# Editing a helical minibinder against a bacterial putative pre-16S rRNA nuclease

The chemical problem at this site was how to cover a mixed surface. Two phenylalanines and several prolines lay along a strand and its neighbouring loops, next to a helical patch of alanine and leucine, with charged and polar groups around them. A binder had to bury the greasy parts without depriving the polar ones of partners.

The target was a putative pre-16S rRNA nuclease from bacteria, possibly just one domain of it: MIVLALDPGSRRVGVALSDPGGSFAFPQPPIEVTAGDGHLAAIARLVAERQVERIVVGLPIGLDGREGPAAKSARRFAAAVERATGRPVELFDERFTTTQAHREMIAAGRKRKHRRGAVDSAAAALLLESWLAARQEPHP

The starting design was an 84-residue minibinder: RRRRRRRRRRRRRLLAIIEDARESFDKYVDAVPEPDDEDYATLAIFRRQARRIARLTDSPDIRRLAADLEADVERVIAIVEAAQ

This is the structural model for those sequences.
């Protein structure tokens, strides 16, 4: 089953795809956000081309567990993607990502007050890795 | 005999996976012809995935494809690091 992960940002949507067996997550080129529906059309095209069966969208919840404007925007984005693609969209809490690349992003984040256009496809790939890991059968 | 068929299927799956990784990397680089420090996290993921695929098999062909991908990823990372 090919799974598409999307990490919405203000300028770009981060994109990652799984292999058909759901073992790996590979970053893809990000998609530019437009005032119209161009980015939704691009997502729908990708879903059709790669035969994506399921979509995961990052839900940016603060460390205190509260949903702010970014979480609300992610929910609106997920609804728009579901309408545009006809595929089920799951919101996944971004606090569950724990890879080495995530640690590197945190370290680099000390300079984030000057950053624009965060690394979106890396975040999408980390999100997808976490989602895939969470769906593995639990061990007793 | 049945064990050999299972090994061939697993090898075919890993071959398809490394080909997917290569295609994804090539598409990324084509879309970002002048990579910078904002691409580093993405490039690091490609490097990690190539290393992971290589560790999952003894197939010389798959290990060579993974090593080739890792080398290409490292070349792009070196460009990013030199530009800083």

All structures and binding outcomes here were computed, and none was checked by experiment. Each mutant was built on the working design, meaning the best so far, and compared with it. Edited positions always belong to the binder.

## Histidine in place of Ile45

The predicted binding call for His45 was a loss. In the binder's second helix, Ile45 had rested against target Pro27, Ala122, Ala125 and Leu126. Histidine kept only Pro27 and Ala125, and made a hydrogen bond to the backbone of target Ala25 while binder Gln49 lost its own. A polar ring probably suited this nonpolar patch poorly.

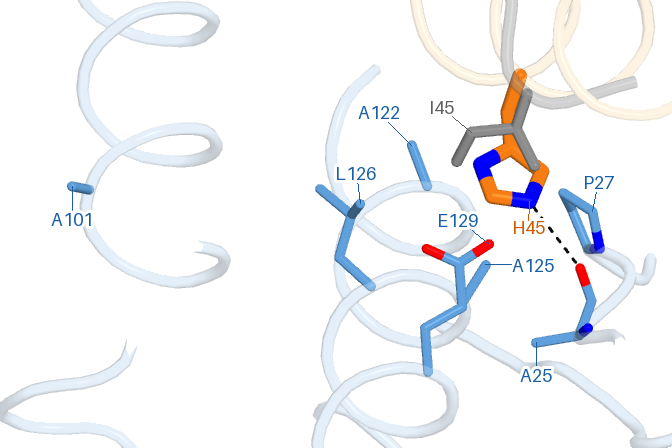
Histidine in place of Ile45 near target Ala25, Pro27, Ala122, Ala125 and Leu126, with the old side chain gray, the new one orange and target residues blue. In every panel, a dashed line is a polar contact in that particular model; some don't hold up in repeat predictions, and the text doesn't count them.

## Leucine in place of Tyr28

For Leu28, predicted binding was flat. Tyr28, in the first helix, had only grazed target Gln28, Pro29 and Pro30, whereas leucine settled against Pro27, Gln28 and Pro29. Losses elsewhere, including binder Thr42's hydrogen bond to the target Ala122 backbone, may have cancelled the closer fit. Tyrosine stayed.

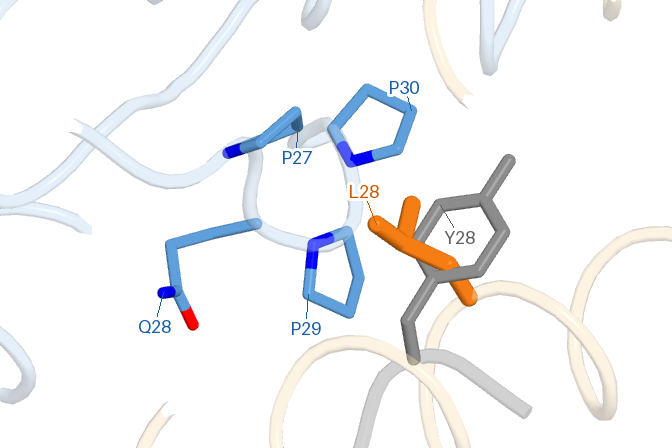
Leucine in place of Tyr28, beside target Pro27, Gln28, Pro29 and Pro30.

## Tryptophan in place of Ile17

The modelled effect of Trp17 on binding was a reduction. Ile17, in the first helix, had touched target Asp19, Phe24 and Phe26. Tryptophan hydrogen-bonded to Asp19 and traded Phe26 for Ser23. Its bulk may have disturbed the second helix, where Leu56 left target Phe24 and Gln49 lost its bond to target Glu129.

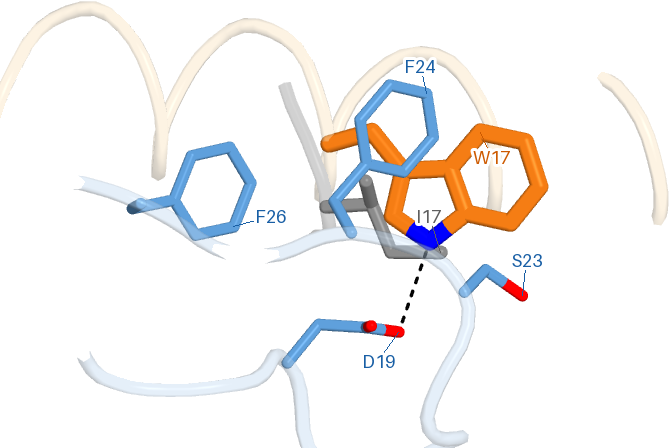
Tryptophan in place of Ile17, with target Asp19, Ser23, Phe24 and Phe26.

## Threonine in place of Lys27

The computed binding call for Thr27 was no change. Both side chains lay against target Pro29 from the first helix. Threonine removed a positive charge close to target Arg50, but that brought no net benefit, suggesting the repulsion was mild. Lysine was retained.

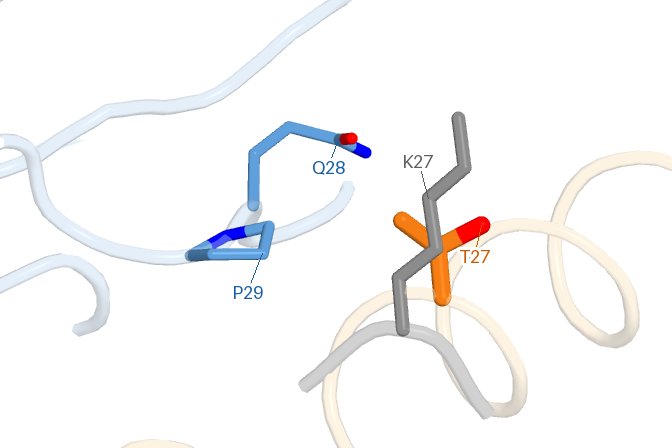
Threonine in place of Lys27, next to target Gln28 and Pro29.

## Phenylalanine in place of Gln49, valine in place of Ile53

For this second-helix pair, predicted binding was sharply down. Phe49 still met target Phe24 and Phe26 but could not make glutamine's hydrogen bonds to the Ala25 backbone and Glu129. The shorter Val53 nearly lost touch with target Phe24, and binder Arg52 lost its bond to the target Ser23 backbone. Either edit could have been responsible.

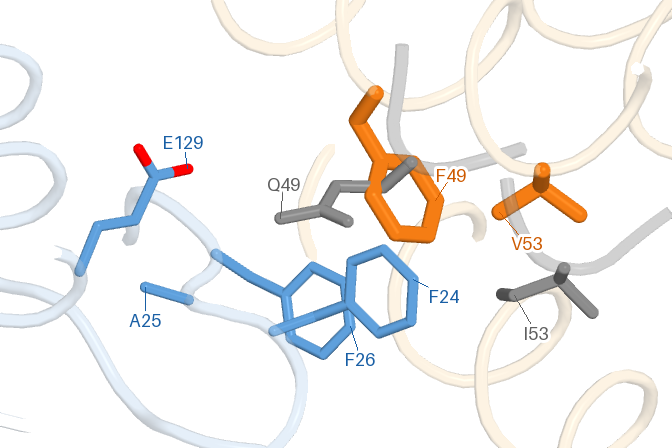
Phenylalanine in place of Gln49, among target Phe24, Ala25, Phe26 and Glu129.

## Valine in place of Ile17

The expected effect of Val17 on binding was neutral. Although one carbon smaller, valine kept contact with target Asp19, Phe24 and Phe26, and binder Leu14 now reached Phe24 too. A compact, branched side chain seemed sufficient here. The edit was not carried forward.

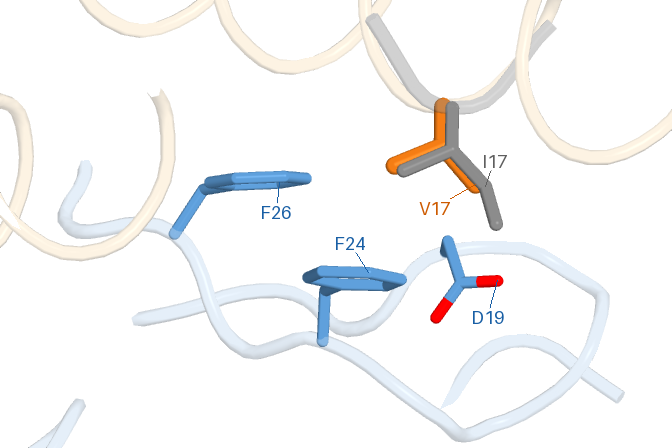
Valine in place of Ile17, facing target Asp19, Phe24 and Phe26.

## Isoleucine in place of Ala31, leucine in place of Ile45

The predicted binding call for this pair was a large loss. Ile31, in the first helix, touched target Pro29 as alanine had. Leu45 kept target Pro27 but gave up Ala122, Ala125 and Leu126. Leucine branches farther from the backbone than isoleucine, so shape may have mattered, though added bulk at 31 could also have hurt.

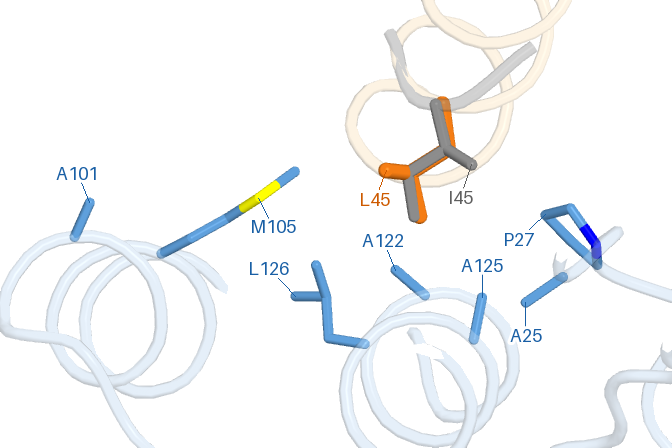
Leucine in place of Ile45, with target residues including Pro27, Ala122, Ala125 and Leu126.

## Methionines in place of Ala21 and Ala31

With both methionines, modelled binding was down. These first-helix positions kept their target partners, Phe26 for 21 and Pro29 for 31, so the longer chains found nothing new. Binder Leu14 gained target Phe24, while Gln49 slipped off target Phe26. Crowding at either position was plausible.

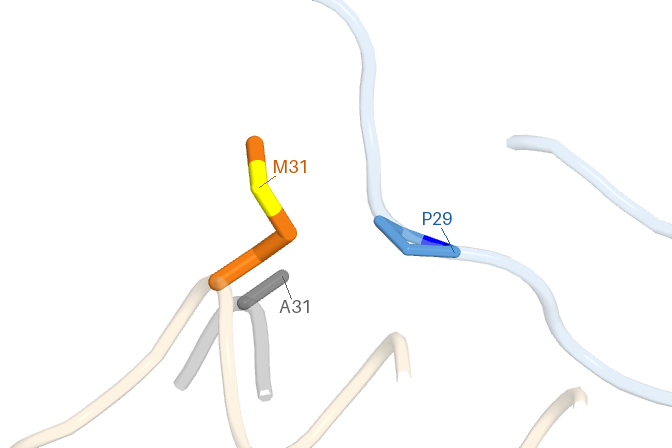
Methionine in place of Ala31, against target Pro29.

## Methionine in place of Ile17, glutamate in place of Asp20

The computed effect of these edits was a reduction in binding. Met17 held target Asp19 and Phe24 but not Phe26. One helical turn along, Glu20 kept aspartate's contact with Phe26 and added a salt bridge to target Arg50. Exposed ion pairs often contribute little, and this one did not rescue the mutant.

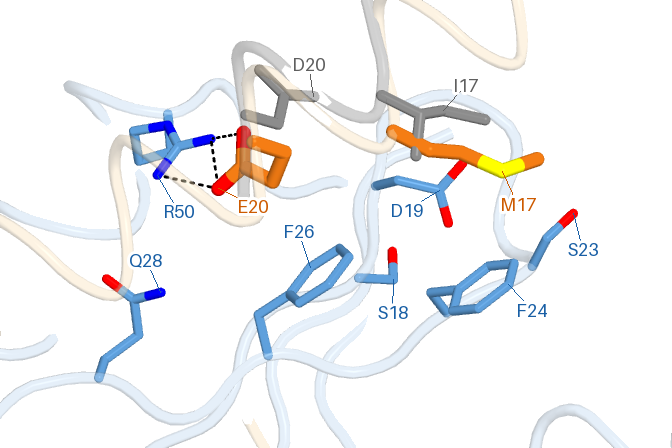
Methionine in place of Ile17 and glutamate in place of Asp20, near target Asp19, Phe24, Phe26 and Arg50.

## Leucine in place of Phe46, tryptophan in place of Arg52

The predicted binding call for this second-helix pair was a heavy loss. Leu46 preserved the contact with target Pro27. Trp52 stayed on target Phe24 but lacked arginine's hydrogen bond to the Ser23 backbone. Binder Ser24 swapped its bond to target Gln28 for the Pro27 backbone, and binder Gln49 lost target Glu129. Disrupted polar pairing was a plausible cause, though neither edit was tested alone.

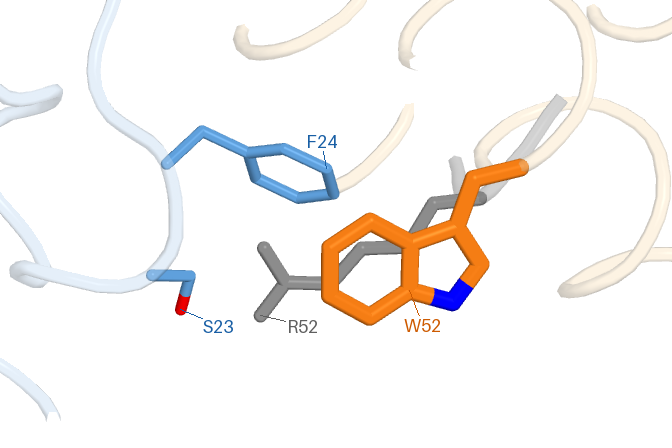
Tryptophan in place of Arg52, beside target Ser23 and Phe24.

## Methionine in place of Ala21, leucine in place of Ala41

For this mutant, expected binding was down. Met21 again met only target Phe26. In the second helix, Ala41 had brushed target Met105 and Ala122, and leucine pressed against both plus Leu126. However, the binder shifted, breaking hydrogen bonds from its Thr42 to target Ala122 and its Gln49 to target Glu129. One or both larger residues may have acted as a wedge.

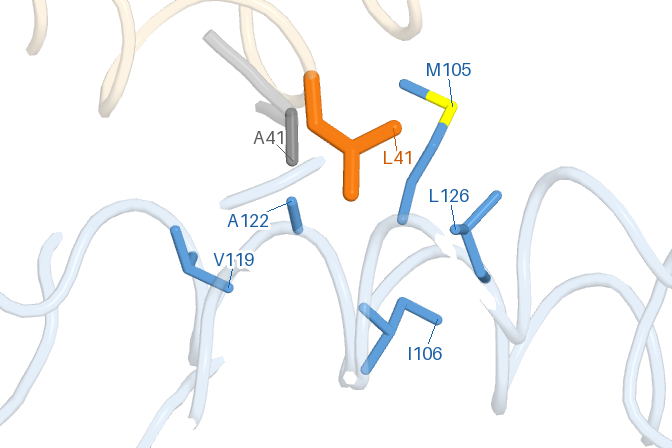
Leucine in place of Ala41, with target Met105, Ile106, Val119, Ala122 and Leu126.

## Phenylalanine in place of Arg13

The modelled effect of Phe13 on binding was neutral. Arg13, in the first helix, had no lasting target partner, and phenylalanine merely skimmed target Asp19 and Ser23. That polar rim probably offered an aromatic ring little to bury. Arginine stayed.

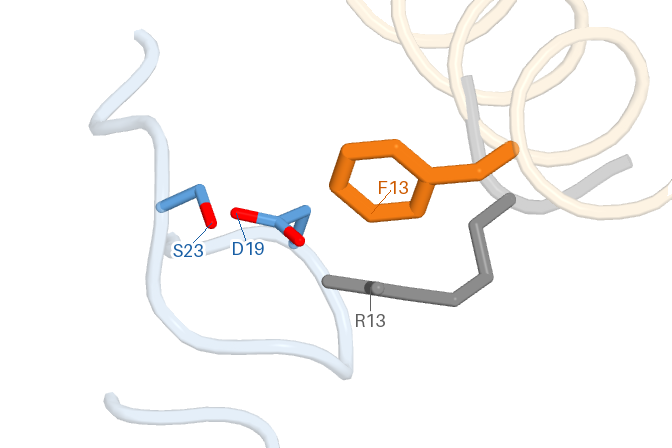
Phenylalanine in place of Arg13, near target Asp19 and Ser23.

## Serine in place of Ala31

The predicted binding call for Ser31 was a gain. Serine lay against target Pro29 just as alanine had, adding a hydroxyl with little extra bulk. No new hydrogen bond to the target appeared, so the contacts left the gain unexplained. This mutant became the working design.

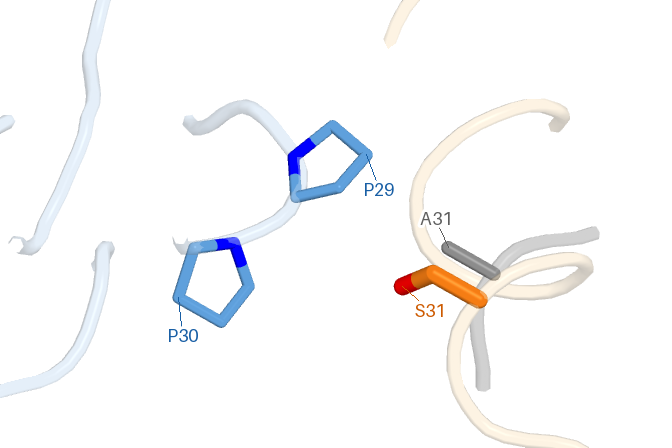
Serine in place of Ala31, beside target Pro29 and Pro30.

## Threonine in place of Ala16, alanine in place of Ser31

With these edits, computed binding was down. Position 16, in the first helix, made no stable target contact with either residue. Ala31 still touched target Pro29, while binder Arg48 lost a salt bridge to target Glu104. The result agreed with the preference for serine, although threonine's lower helix propensity might have contributed.

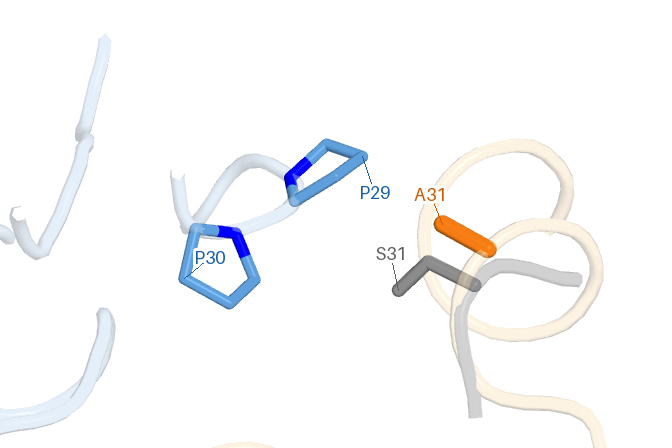
Alanine in place of Ser31, next to target Pro29 and Pro30.

## Valine in place of Glu38, tyrosine in place of Leu56

The expected effect of this second-helix pair was a reduction in binding. Neither residue at 38 held a target partner, and Tyr56 lost leucine's contact with target Phe24. The binder moved, bringing its Tyr28 onto target Pro27, Gln28 and Pro29 but breaking Thr42's bond to target Ala122. The lost packing and the movement may both have counted.

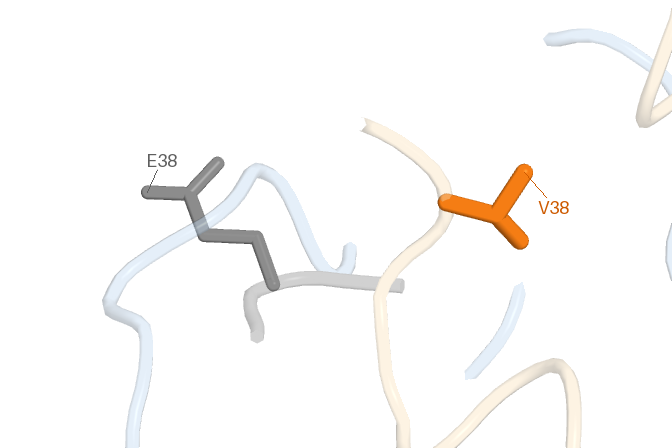
Valine in place of Glu38, with the old binder laid onto the new pose and no target residue close enough to draw.

## Asparagines in place of Asp39 and Gln49

The predicted binding call for these second-helix edits was a gain. Asn49 kept the hydrogen bond to the target Ala25 backbone, lost the one to Glu129, and lay against Phe24 instead of Phe26. Asp39 had lacked a partner, whereas Asn39 lightly touched target Asp120, and binder Tyr28 and Thr42 both gained hydrogen bonds to that aspartate. Removing a negative charge may have eased their approach, but the credit could not be divided. Both edits joined Ser31 in the working design.

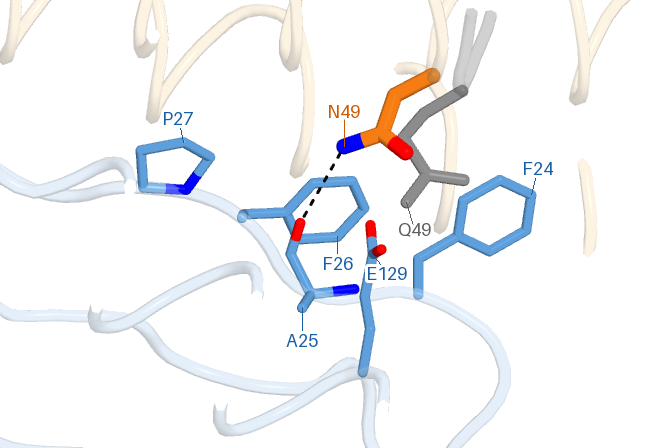
Asparagine in place of Gln49, among target Phe24, Ala25, Phe26, Pro27 and Glu129.

## Valine in place of Ser24

For Val24, modelled binding was steeply down. Serine, in the first helix, had hydrogen-bonded to target Gln28, which valine could only lean against. Binder Asp20, Lys27 and Tyr28 also lost packing on target Phe26, Pro29 and Asp120 respectively. New salt bridges to target Arg50 and Arg116 did not compensate, suggesting that the small hydroxyl side chain helped seat this helix.

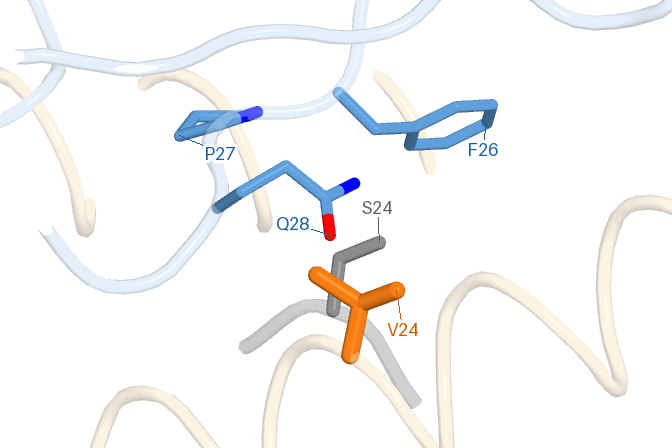
Valine in place of Ser24, facing target Phe26, Pro27 and Gln28.

## Lysine in place of Tyr28

The computed effect of Lys28 on binding was a large reduction. Tyrosine by now both packed against and hydrogen-bonded to target Asp120. Despite its complementary charge, lysine found no stable partner, and binder Thr42 lost its bond to target Ala122. Leucine had been tolerated before the Asp120 contacts formed, so hydrophobic packing may have mattered alongside the hydroxyl.

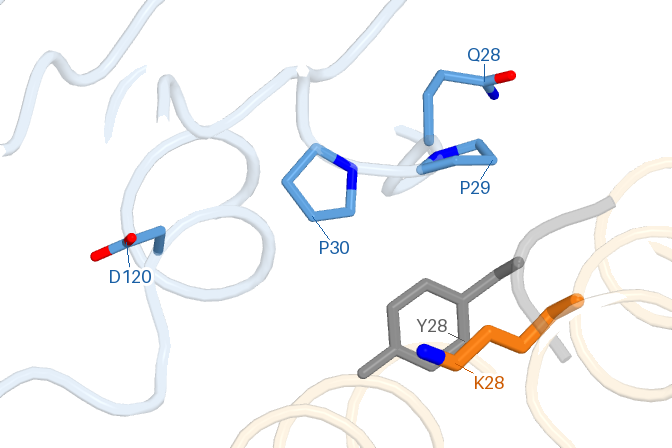
Lysine in place of Tyr28, with target Gln28, Pro29, Pro30 and Asp120.

## Arginine in place of Glu38

The predicted binding call for Arg38 was a loss. In this working design, Glu38 formed a salt bridge with target Arg12. Reversing the charge removed it and probably introduced repulsion. Binder Asn39 moved against target Asp120, but Tyr28 lost its hold there. Glutamate stayed.

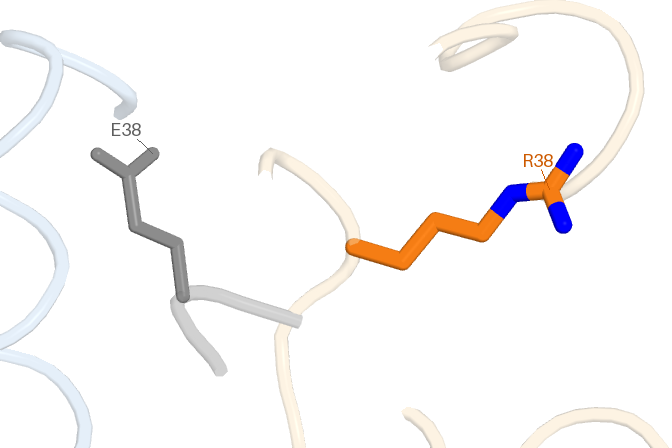
Arginine in place of Glu38, with the old binder laid onto the new pose and no target residue near enough to show.

## The final design and what this target wants

The best design carried Ser31, Asn39 and Asn49, with a confidently modelled interface and better predicted binding than the start: RRRRRRRRRRRRRLLAIIEDARESFDKYVDSVPEPDDENYATLAIFRRNARRIARLTDSPDIRRLAADLEADVERVIAIVEAAQ

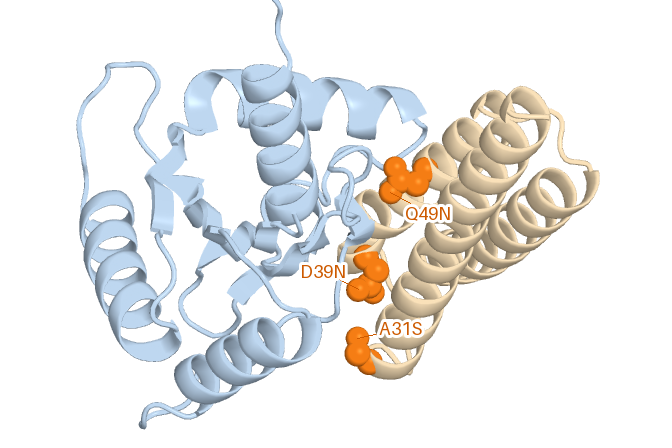
The final complex, with the target pale blue, the binder pale orange and side chains that differ from the start as orange spheres.

The predictions favored a closely fitted nonpolar core. That meant isoleucine at binder position 45 against target Pro27, Ala122, Ala125 and Leu126, and isoleucine or valine at 17 beside target Phe24. Binder Ile53 and Leu56 also covered Phe24, and Phe46 covered Pro27, although those three were edited only in pairs.

Around the core, the predictions favored well-placed polar groups: binder Ser24 for target Gln28, Tyr28 and Thr42 for Asp120, and Glu38 for Arg12. They also favored serine at 31 and asparagines, taken together, at 39 and 49. Binder Asn49 and Arg52 bonded to the target backbone, while Arg48 paired with target Glu129.

The things to avoid, on these predictions, were tryptophan at 17, histidine at 45, positive charges at 28 or 38, and trading hydrogen-bonding groups for greasy ones, most clearly at 24. Paired edits also cautioned against enlarging 21, 31 or 41, or filling the second helix's polar positions 49 and 52 with aromatic rings.